# Mutating a minibinder against a phage integrase SAM-like domain-containing protein

Our target was a phage integrase SAM-like domain-containing protein from Flavobacteriaceae.

Target sequence, possibly a single domain: MEVNLAYYRKKDWRKFLEMIDDRDSMHDTWKEWHKSYLIAKRNLTSQGLVVNDFAVDLNELKKYCSNRGLKIDGKARSQFVSDIK

Starting binder sequence: DLEAIREAFLGPNYNFPFLVRVFFRARKDPAFYEEIMNNVFETEEEKKAFRKAFGFFLDNLQAFRALARLVIRRRRAEGGEGEEEELEELIEDD

The two are predicted to dock like this:
Amino acid sequence: MEVNLAYYRKKDWRKFLEMIDDRDSMHDTWKEWHKSYLIAKRNLTSQGLVVNDFAVDLNELKKYCSNRGLKIDGKARSQFVSDIK
Amino acid sequence: DLEAIREAFLGPNYNFPFLVRVFFRARKDPAFYEEIMNNVFETEEEKKAFRKAFGFFLDNLQAFRALARLVIRRRRAEGGEGEEEELEELIEDD
């Protein structure tokens, strides 16, 4: 079973933190976030899932949320990742 | 059980499927999330770690739904108890 896991590039991290509506739920640094990402990927893989690193385009995420009247929070980000195959 | 949550998150025997269930419940029940944050952890560092793990869970909800569905199927195939029905309700949303 394949799943997409939202991947944020290091170069995008500052812009990402500035644009989201749930900043308190995110790591202060890309390095801290990336460590959590790798741990989650390892755990999901150990359970039998095939994990795809889904690189998030911040402009597309912003458009996605704006077009739907959504806050740019974790729920919307997960929905965005799921909607793009 | 708050002690079980602390053990699963901070303990040496990390229980990933249990924590995912906790995250799904906390997603639907803000009072439960606040109960965890106020009562399970002793330090701000621990609270920050949980907040970030929960944020990551919310960012990737569909991946964790897929995991939860897989766990439910496995436990039913093993003749598990009826706890899987509660998890099915927790993972479904509008």

Nothing here was measured; every structure and every outcome was predicted.

## Trial 1: D59V/L67I/L70Y/D93E

When D59V/L67I/L70Y/D93E was applied, binding was predicted to weaken greatly. Originally, the binder's D59 and D93 formed salt bridges with target R77 and K75, while its L67 and L70 lay against target L49. The variant could not be placed reliably, so we had no new contacts to compare. The starting design remained our template, the best design so far.

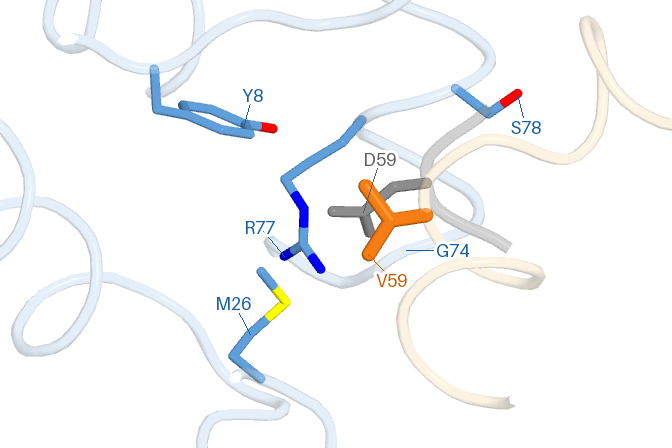
D59V, with the old side chain in gray, the new in orange, and target Y8, M26 and R77 in blue. Here and below, any dashes link polar atoms that lie close in one sampled model; the text goes by what most predictions agree on, which may be fewer bonds.

## Trial 2: D59Y/L61N/F64Y

The predicted outcome for D59Y/L61N/F64Y, compared with the template, was a loss. Tyrosine 59 found a hydrogen bond to target H27 but gave up the salt bridge to R77. The binder also lost hydrogen bonds from its position 61 backbone to target S78 and from N60 to target A6, which may have outweighed the new contacts.

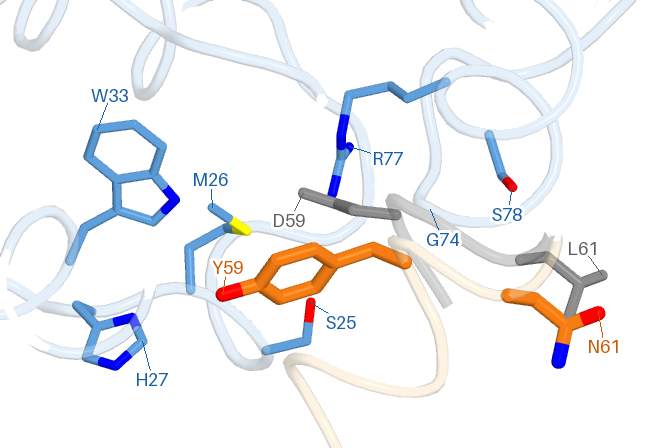
D59Y/L61N beside target M26, H27, R77 and S78.

## Trial 3: K52H

The K52H variant gained predicted affinity and became the template. The lysine, on binder helix 4, had rested on target H27 and paired with E32. Histidine instead lay along target S25, M26 and H27 and hydrogen-bonded to the backbone of D24 and M26, suggesting that a flat ring suited this stretch.

Notice the neighbours too: binder K48 gained a salt bridge to target D28, while binder R51 and D59 gained hydrogen bonds to the target's D24 backbone and Y8, respectively.

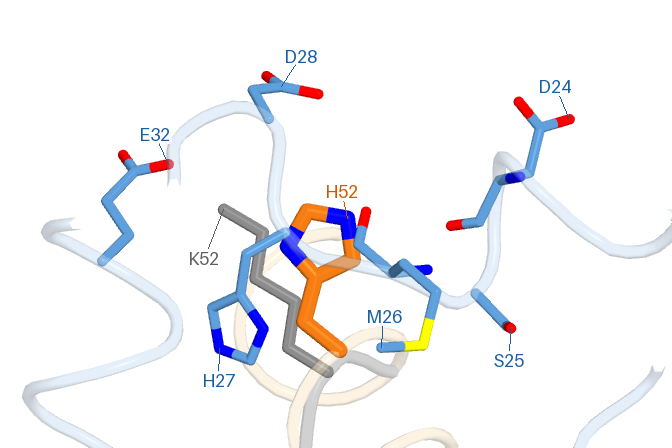
K52H along target D24 to D28, with E32.

## Trial 4: H52Y

The binder was altered by H52Y, and its modelled grip stayed about the same. Tyrosine still covered target S25, M26 and H27, though without the backbone hydrogen bonds. We can infer that ring packing may have mattered more than those bonds. The template kept histidine.

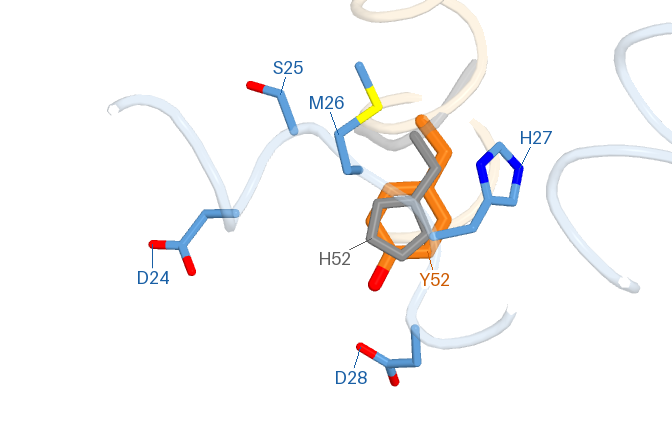
H52Y beside target S25, M26 and H27.

## Trial 5: F16D/D59V/L61E/L67V

With F16D/D59V/L61E/L67V applied, binding was expected to weaken sharply. Binder F16, on helix 2, had leaned on target N43 and L44, whereas aspartate found no lasting partner. Valine 59 still touched target R77 but could supply neither the salt bridge nor the bond to Y8. Binder E61 and V67 only grazed the target, so the damage may have been shared.

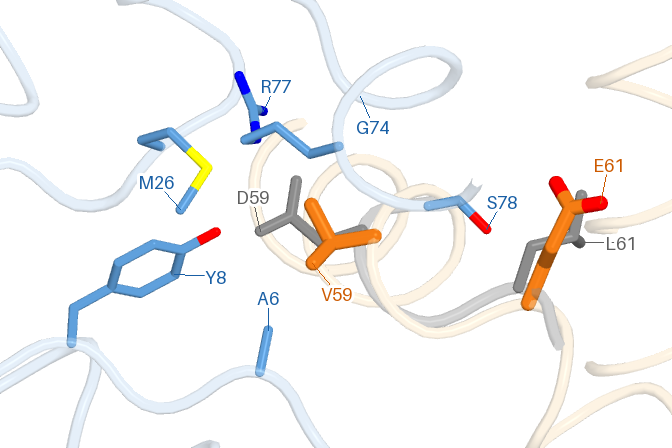
D59V/L61E near target Y8, R77 and S78.

## Trial 6: F16Y/H52N/R74H

Against the template, F16Y/H52N/R74H came out as a computed loss. Asparagine 52 retained only the packing on target H27, and histidine 74 lost the longer arginine's hydrogen bond to the backbone of target Q47. Tyrosine 16 kept target N43 but exchanged L44 for A40.

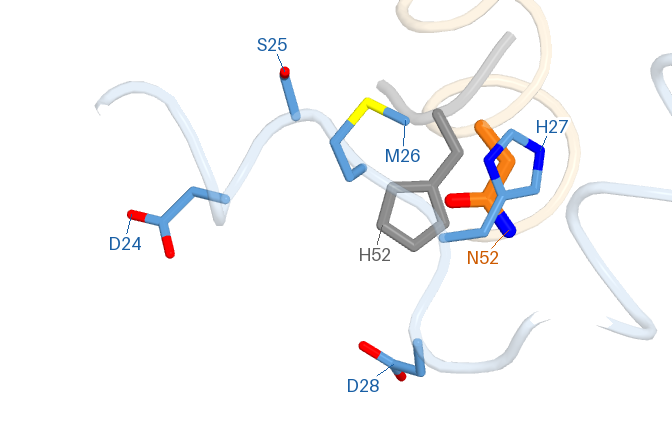
H52N along target D24 to D28.

## Trial 7: F16Y/H52L/N60I/R74I

The F16Y/H52L/N60I/R74I variant lost a great deal of predicted affinity. Binder H52, N60 and R74 had all hydrogen-bonded to the target backbone, which hydrocarbon side chains cannot do, although the replacements at 52 and 60 kept their packing. Tyrosine 16 again lost target L44. We could not single out one cause.

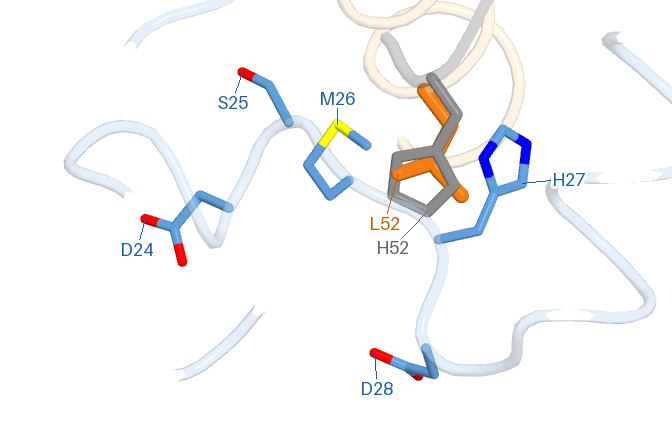
H52L beside target D24, S25, M26 and H27.

## Trial 8: P17L/N39D/E84A

The binder received P17L/N39D/E84A, and its predicted grip tightened. On helix 2, proline 17 had only brushed target Q47, while the longer leucine settled against it. Binder positions 39 and 84 had no stable target contact before or after. That made P17L the most visible explanation, though it was never tested alone. All three mutations entered the template.

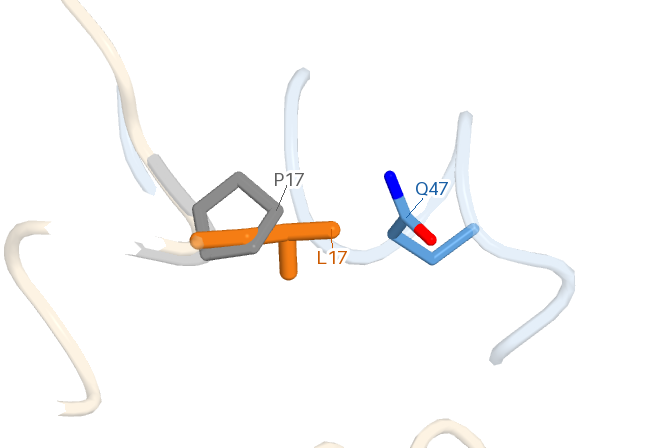
P17L next to target Q47.

## Trial 9: F56L/Q62S/F64V

When F56L/Q62S/F64V was introduced, modelled binding weakened. Binder F56 had spread its ring across W33, S36, Y37 and A40 on a target helix, and leucine reached only S36. Valine 64 lost an already faint contact. Serine 62 gained a backbone hydrogen bond to target S78, apparently too little compensation for the lost aromatic surface.

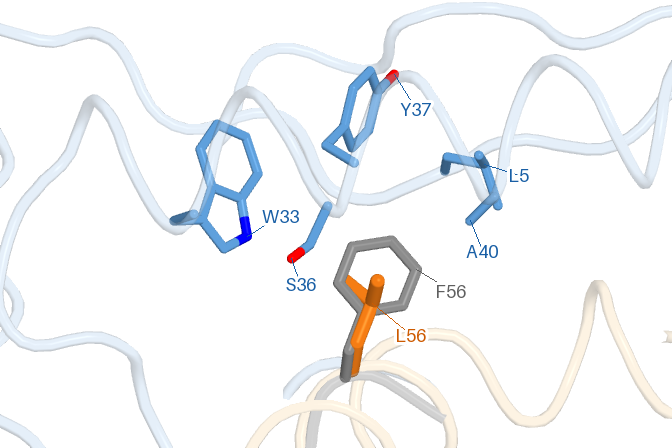
F56L facing target W33, S36, Y37 and A40.

## Trial 10: H52K

The computed result for H52K, relative to the template, was a loss. The restored lysine touched target M26 and H27 but lacked histidine's packing on S25 and its backbone bonds. Binder R51 and D59 also lost their hydrogen bonds to target D24 and Y8, suggesting that position 52 helped seat its neighbours.

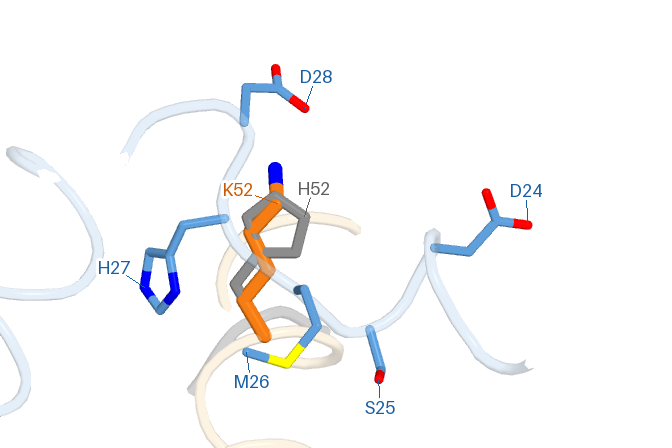
H52K along target D24 to D28.

## Trial 11: F16L/L17S/D59Q/L70Q

The F16L/L17S/D59Q/L70Q variant lost predicted affinity. The smaller side chains at binder positions 16 and 17 withdrew from target L44 and largely from Q47. Glutamine 70 now rested on Q47, but binder R74 lost its bond there. Glutamine 59 hydrogen-bonded to target Y8 and R77 yet, being neutral, could not preserve the salt bridge.

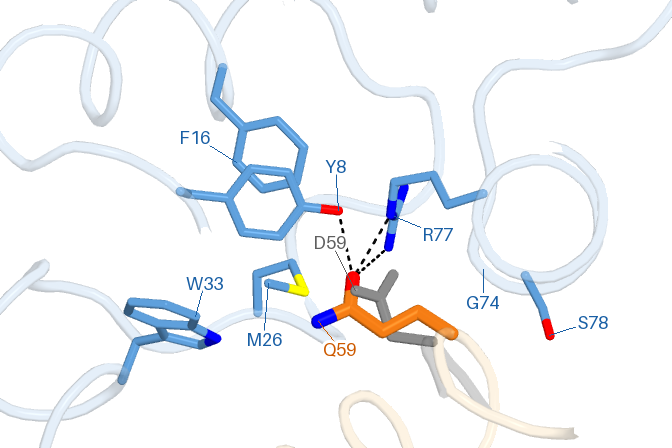
D59Q among target Y8, M26, G74 and R77.

## Trial 12: H52R/L70E/R73E

The binder was changed by H52R/L70E/R73E, and its computed grip loosened. Arginine 52 formed a salt bridge with target D28, but binder K48 lost its own, so this looked like an exchange of partners. Meanwhile, the hydrogen bonds from binder positions 51 and 52 to target D24 disappeared. Neither new glutamate made substantial contact.

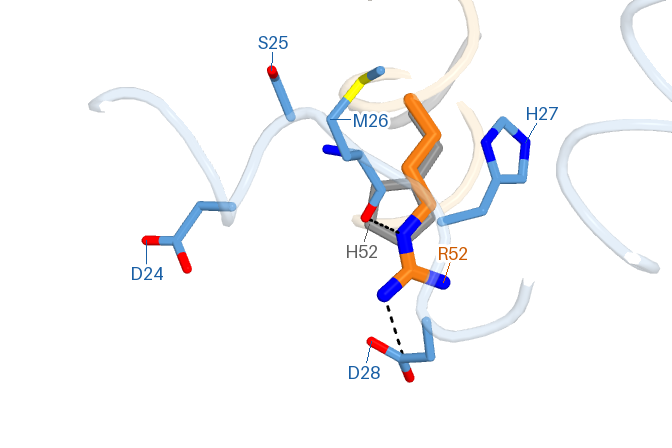
H52R near target D24, M26, H27 and D28.

## Trial 13: L17Y/K48L/L61F

With L17Y/K48L/L61F in place, binding was predicted to weaken. Tyrosine 17 did not retain leucine's contact with target Q47, and uncharged leucine 48 could not pair with target D28. Binder R51 and H52 also let go of target D24. Position 61 kept its bond to target S78, which used the binder's backbone.

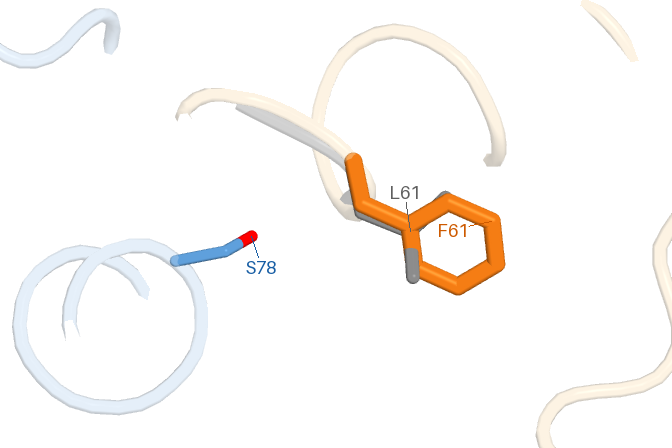
L61F next to target S78.

## Trial 14: G82E

The predicted outcome for G82E was a wash. Neither glycine nor glutamate at this position on binder helix 5 engaged the target consistently, and the template stayed as it was.

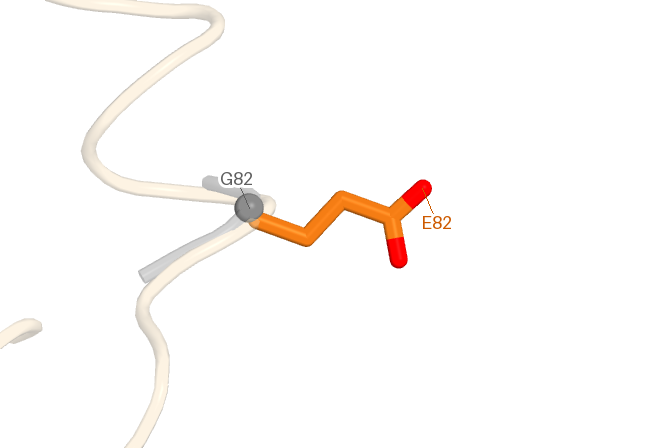
G82E, with no target residue near enough to draw.

## Trial 15: F16R/F56Y/D59P/L61F

The F16R/F56Y/D59P/L61F variant suffered a large drop in computed affinity. Tyrosine 56 preserved the phenylalanine's contacts. Arginine 16 hydrogen-bonded to target N43 but left L44, and phenylalanine 61 barely reached target S78. Proline 59 removed the polar links to target Y8 and R77 and, lacking a backbone NH, may also have strained helix 4.

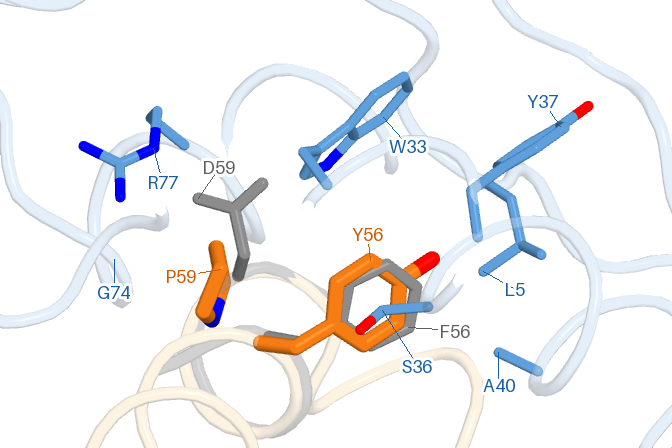
F56Y/D59P facing target W33, Y37, G74 and R77.

## Trial 16: Q62H/A66T/E89R/D93E

The binder took on Q62H/A66T/E89R/D93E, and its modelled grip tightened. Glutamine 62 had only skimmed the surface; histidine nestled against target S78, V81 and S82 and hydrogen-bonded to S78 and the N4 backbone. Threonine 66 packed against target M1 and V3, which alanine had hardly reached.

Binder positions 89 and 93 made no persistent contact, so the gain probably came from 62, 66 or both. All four mutations joined the template.

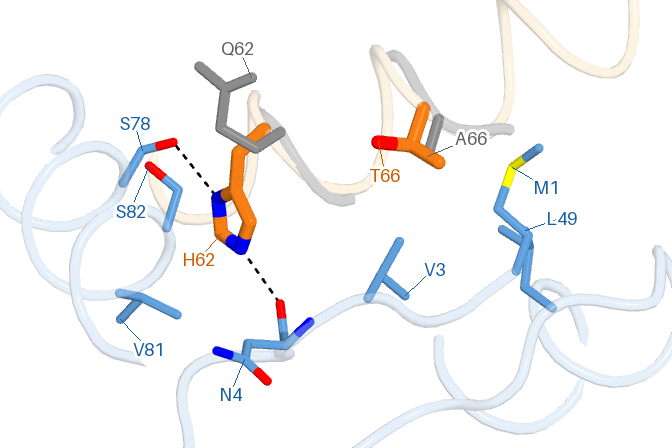
Q62H/A66T among target M1, V3, N4, S78, V81 and S82.

## Trial 17: D59L/F64L/R73K

When D59L/F64L/R73K was applied, predicted binding weakened greatly. Leucine 59 lay against target M26 and R77 without aspartate's salt bridge or its bond to Y8, and binder H62 lost a hydrogen bond to target S78. Binder positions 64 and 73 had made only marginal contact, so D59L was the likeliest cause, though not an isolated one.

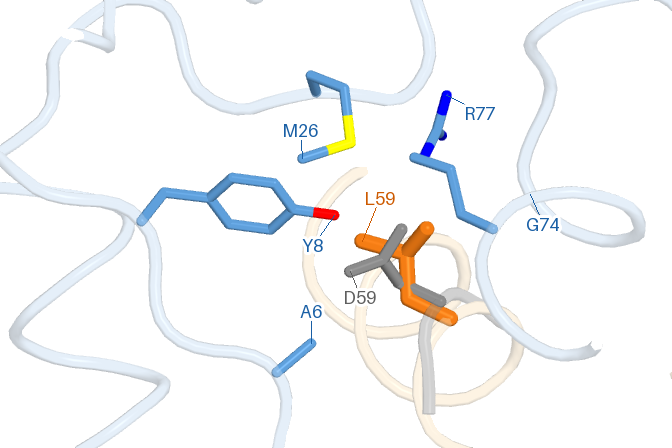
D59L among target Y8, M26 and R77.

## Trial 18: K48W

Compared with the template, K48W was a predicted loss. Tryptophan rested on target E32 but gave up lysine's salt bridge to D28, and binder R51 lost its bond to target D24. This acidic patch seemed to prefer a positive charge over added bulk.

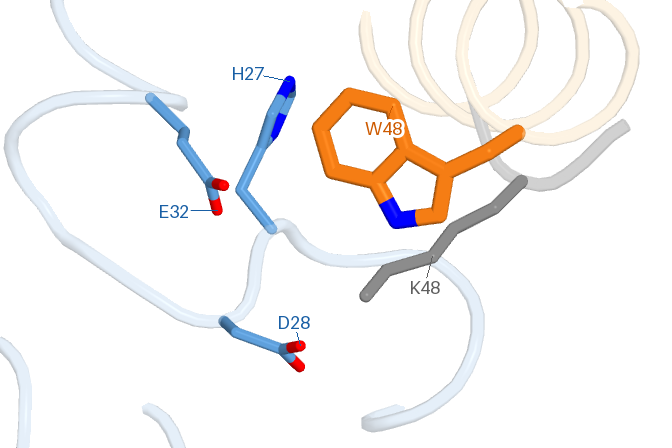
K48W near target H27, D28 and E32.

## What this target wants from a binder

The best design came from trial 16. It carried P17L/N39D/K52H/Q62H/A66T/E84A/E89R/D93E and was predicted to bind far better than the starting design.

Final binder sequence: DLEAIREAFLGPNYNFLFLVRVFFRARKDPAFYEEIMNDVFETEEEKKAFRHAFGFFLDNLHAFRTLARLVIRRRRAEGGEGEAEELERLIEED

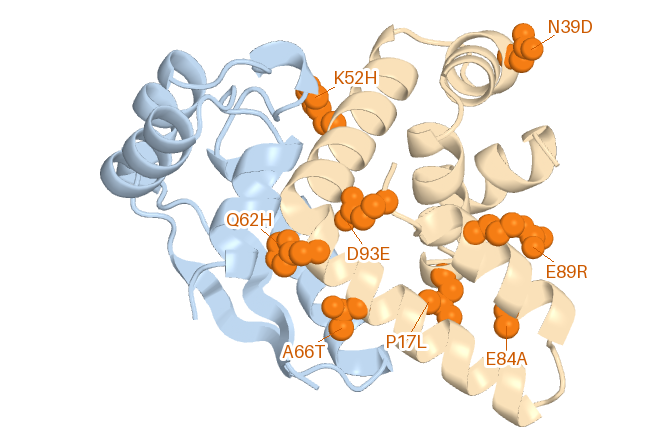
The final complex, with the target in pale blue, the binder in pale orange, and side chains that differ from the start as orange spheres.

Binder helix 4 carried most of the interface. The predictions favored a ring at 52, histidine or tyrosine, against target S25 to H27, and lysine at 48 opposite target D28. Single mutations supported both preferences.

The rest we inferred from combined mutations. The predictions favored an aromatic at 56 against target W33 and Y37, aspartate at 59 for target Y8 and R77, and hydrogen-bonding side chains at 60 and 74 for the target backbone. They also favored histidine at 62 near target S78 and threonine at 66 near target V3. On binder helix 2, hydrophobic F16 and L17 covered target N43, L44 and Q47.

As for what to avoid, every variant that replaced binder D59 or F16 fared worse, although each carried other mutations too. More broadly, the predictions argued against shrinking the contacting aromatics, or trading salt bridges and hydrogen bonds to the target backbone for aliphatic packing alone.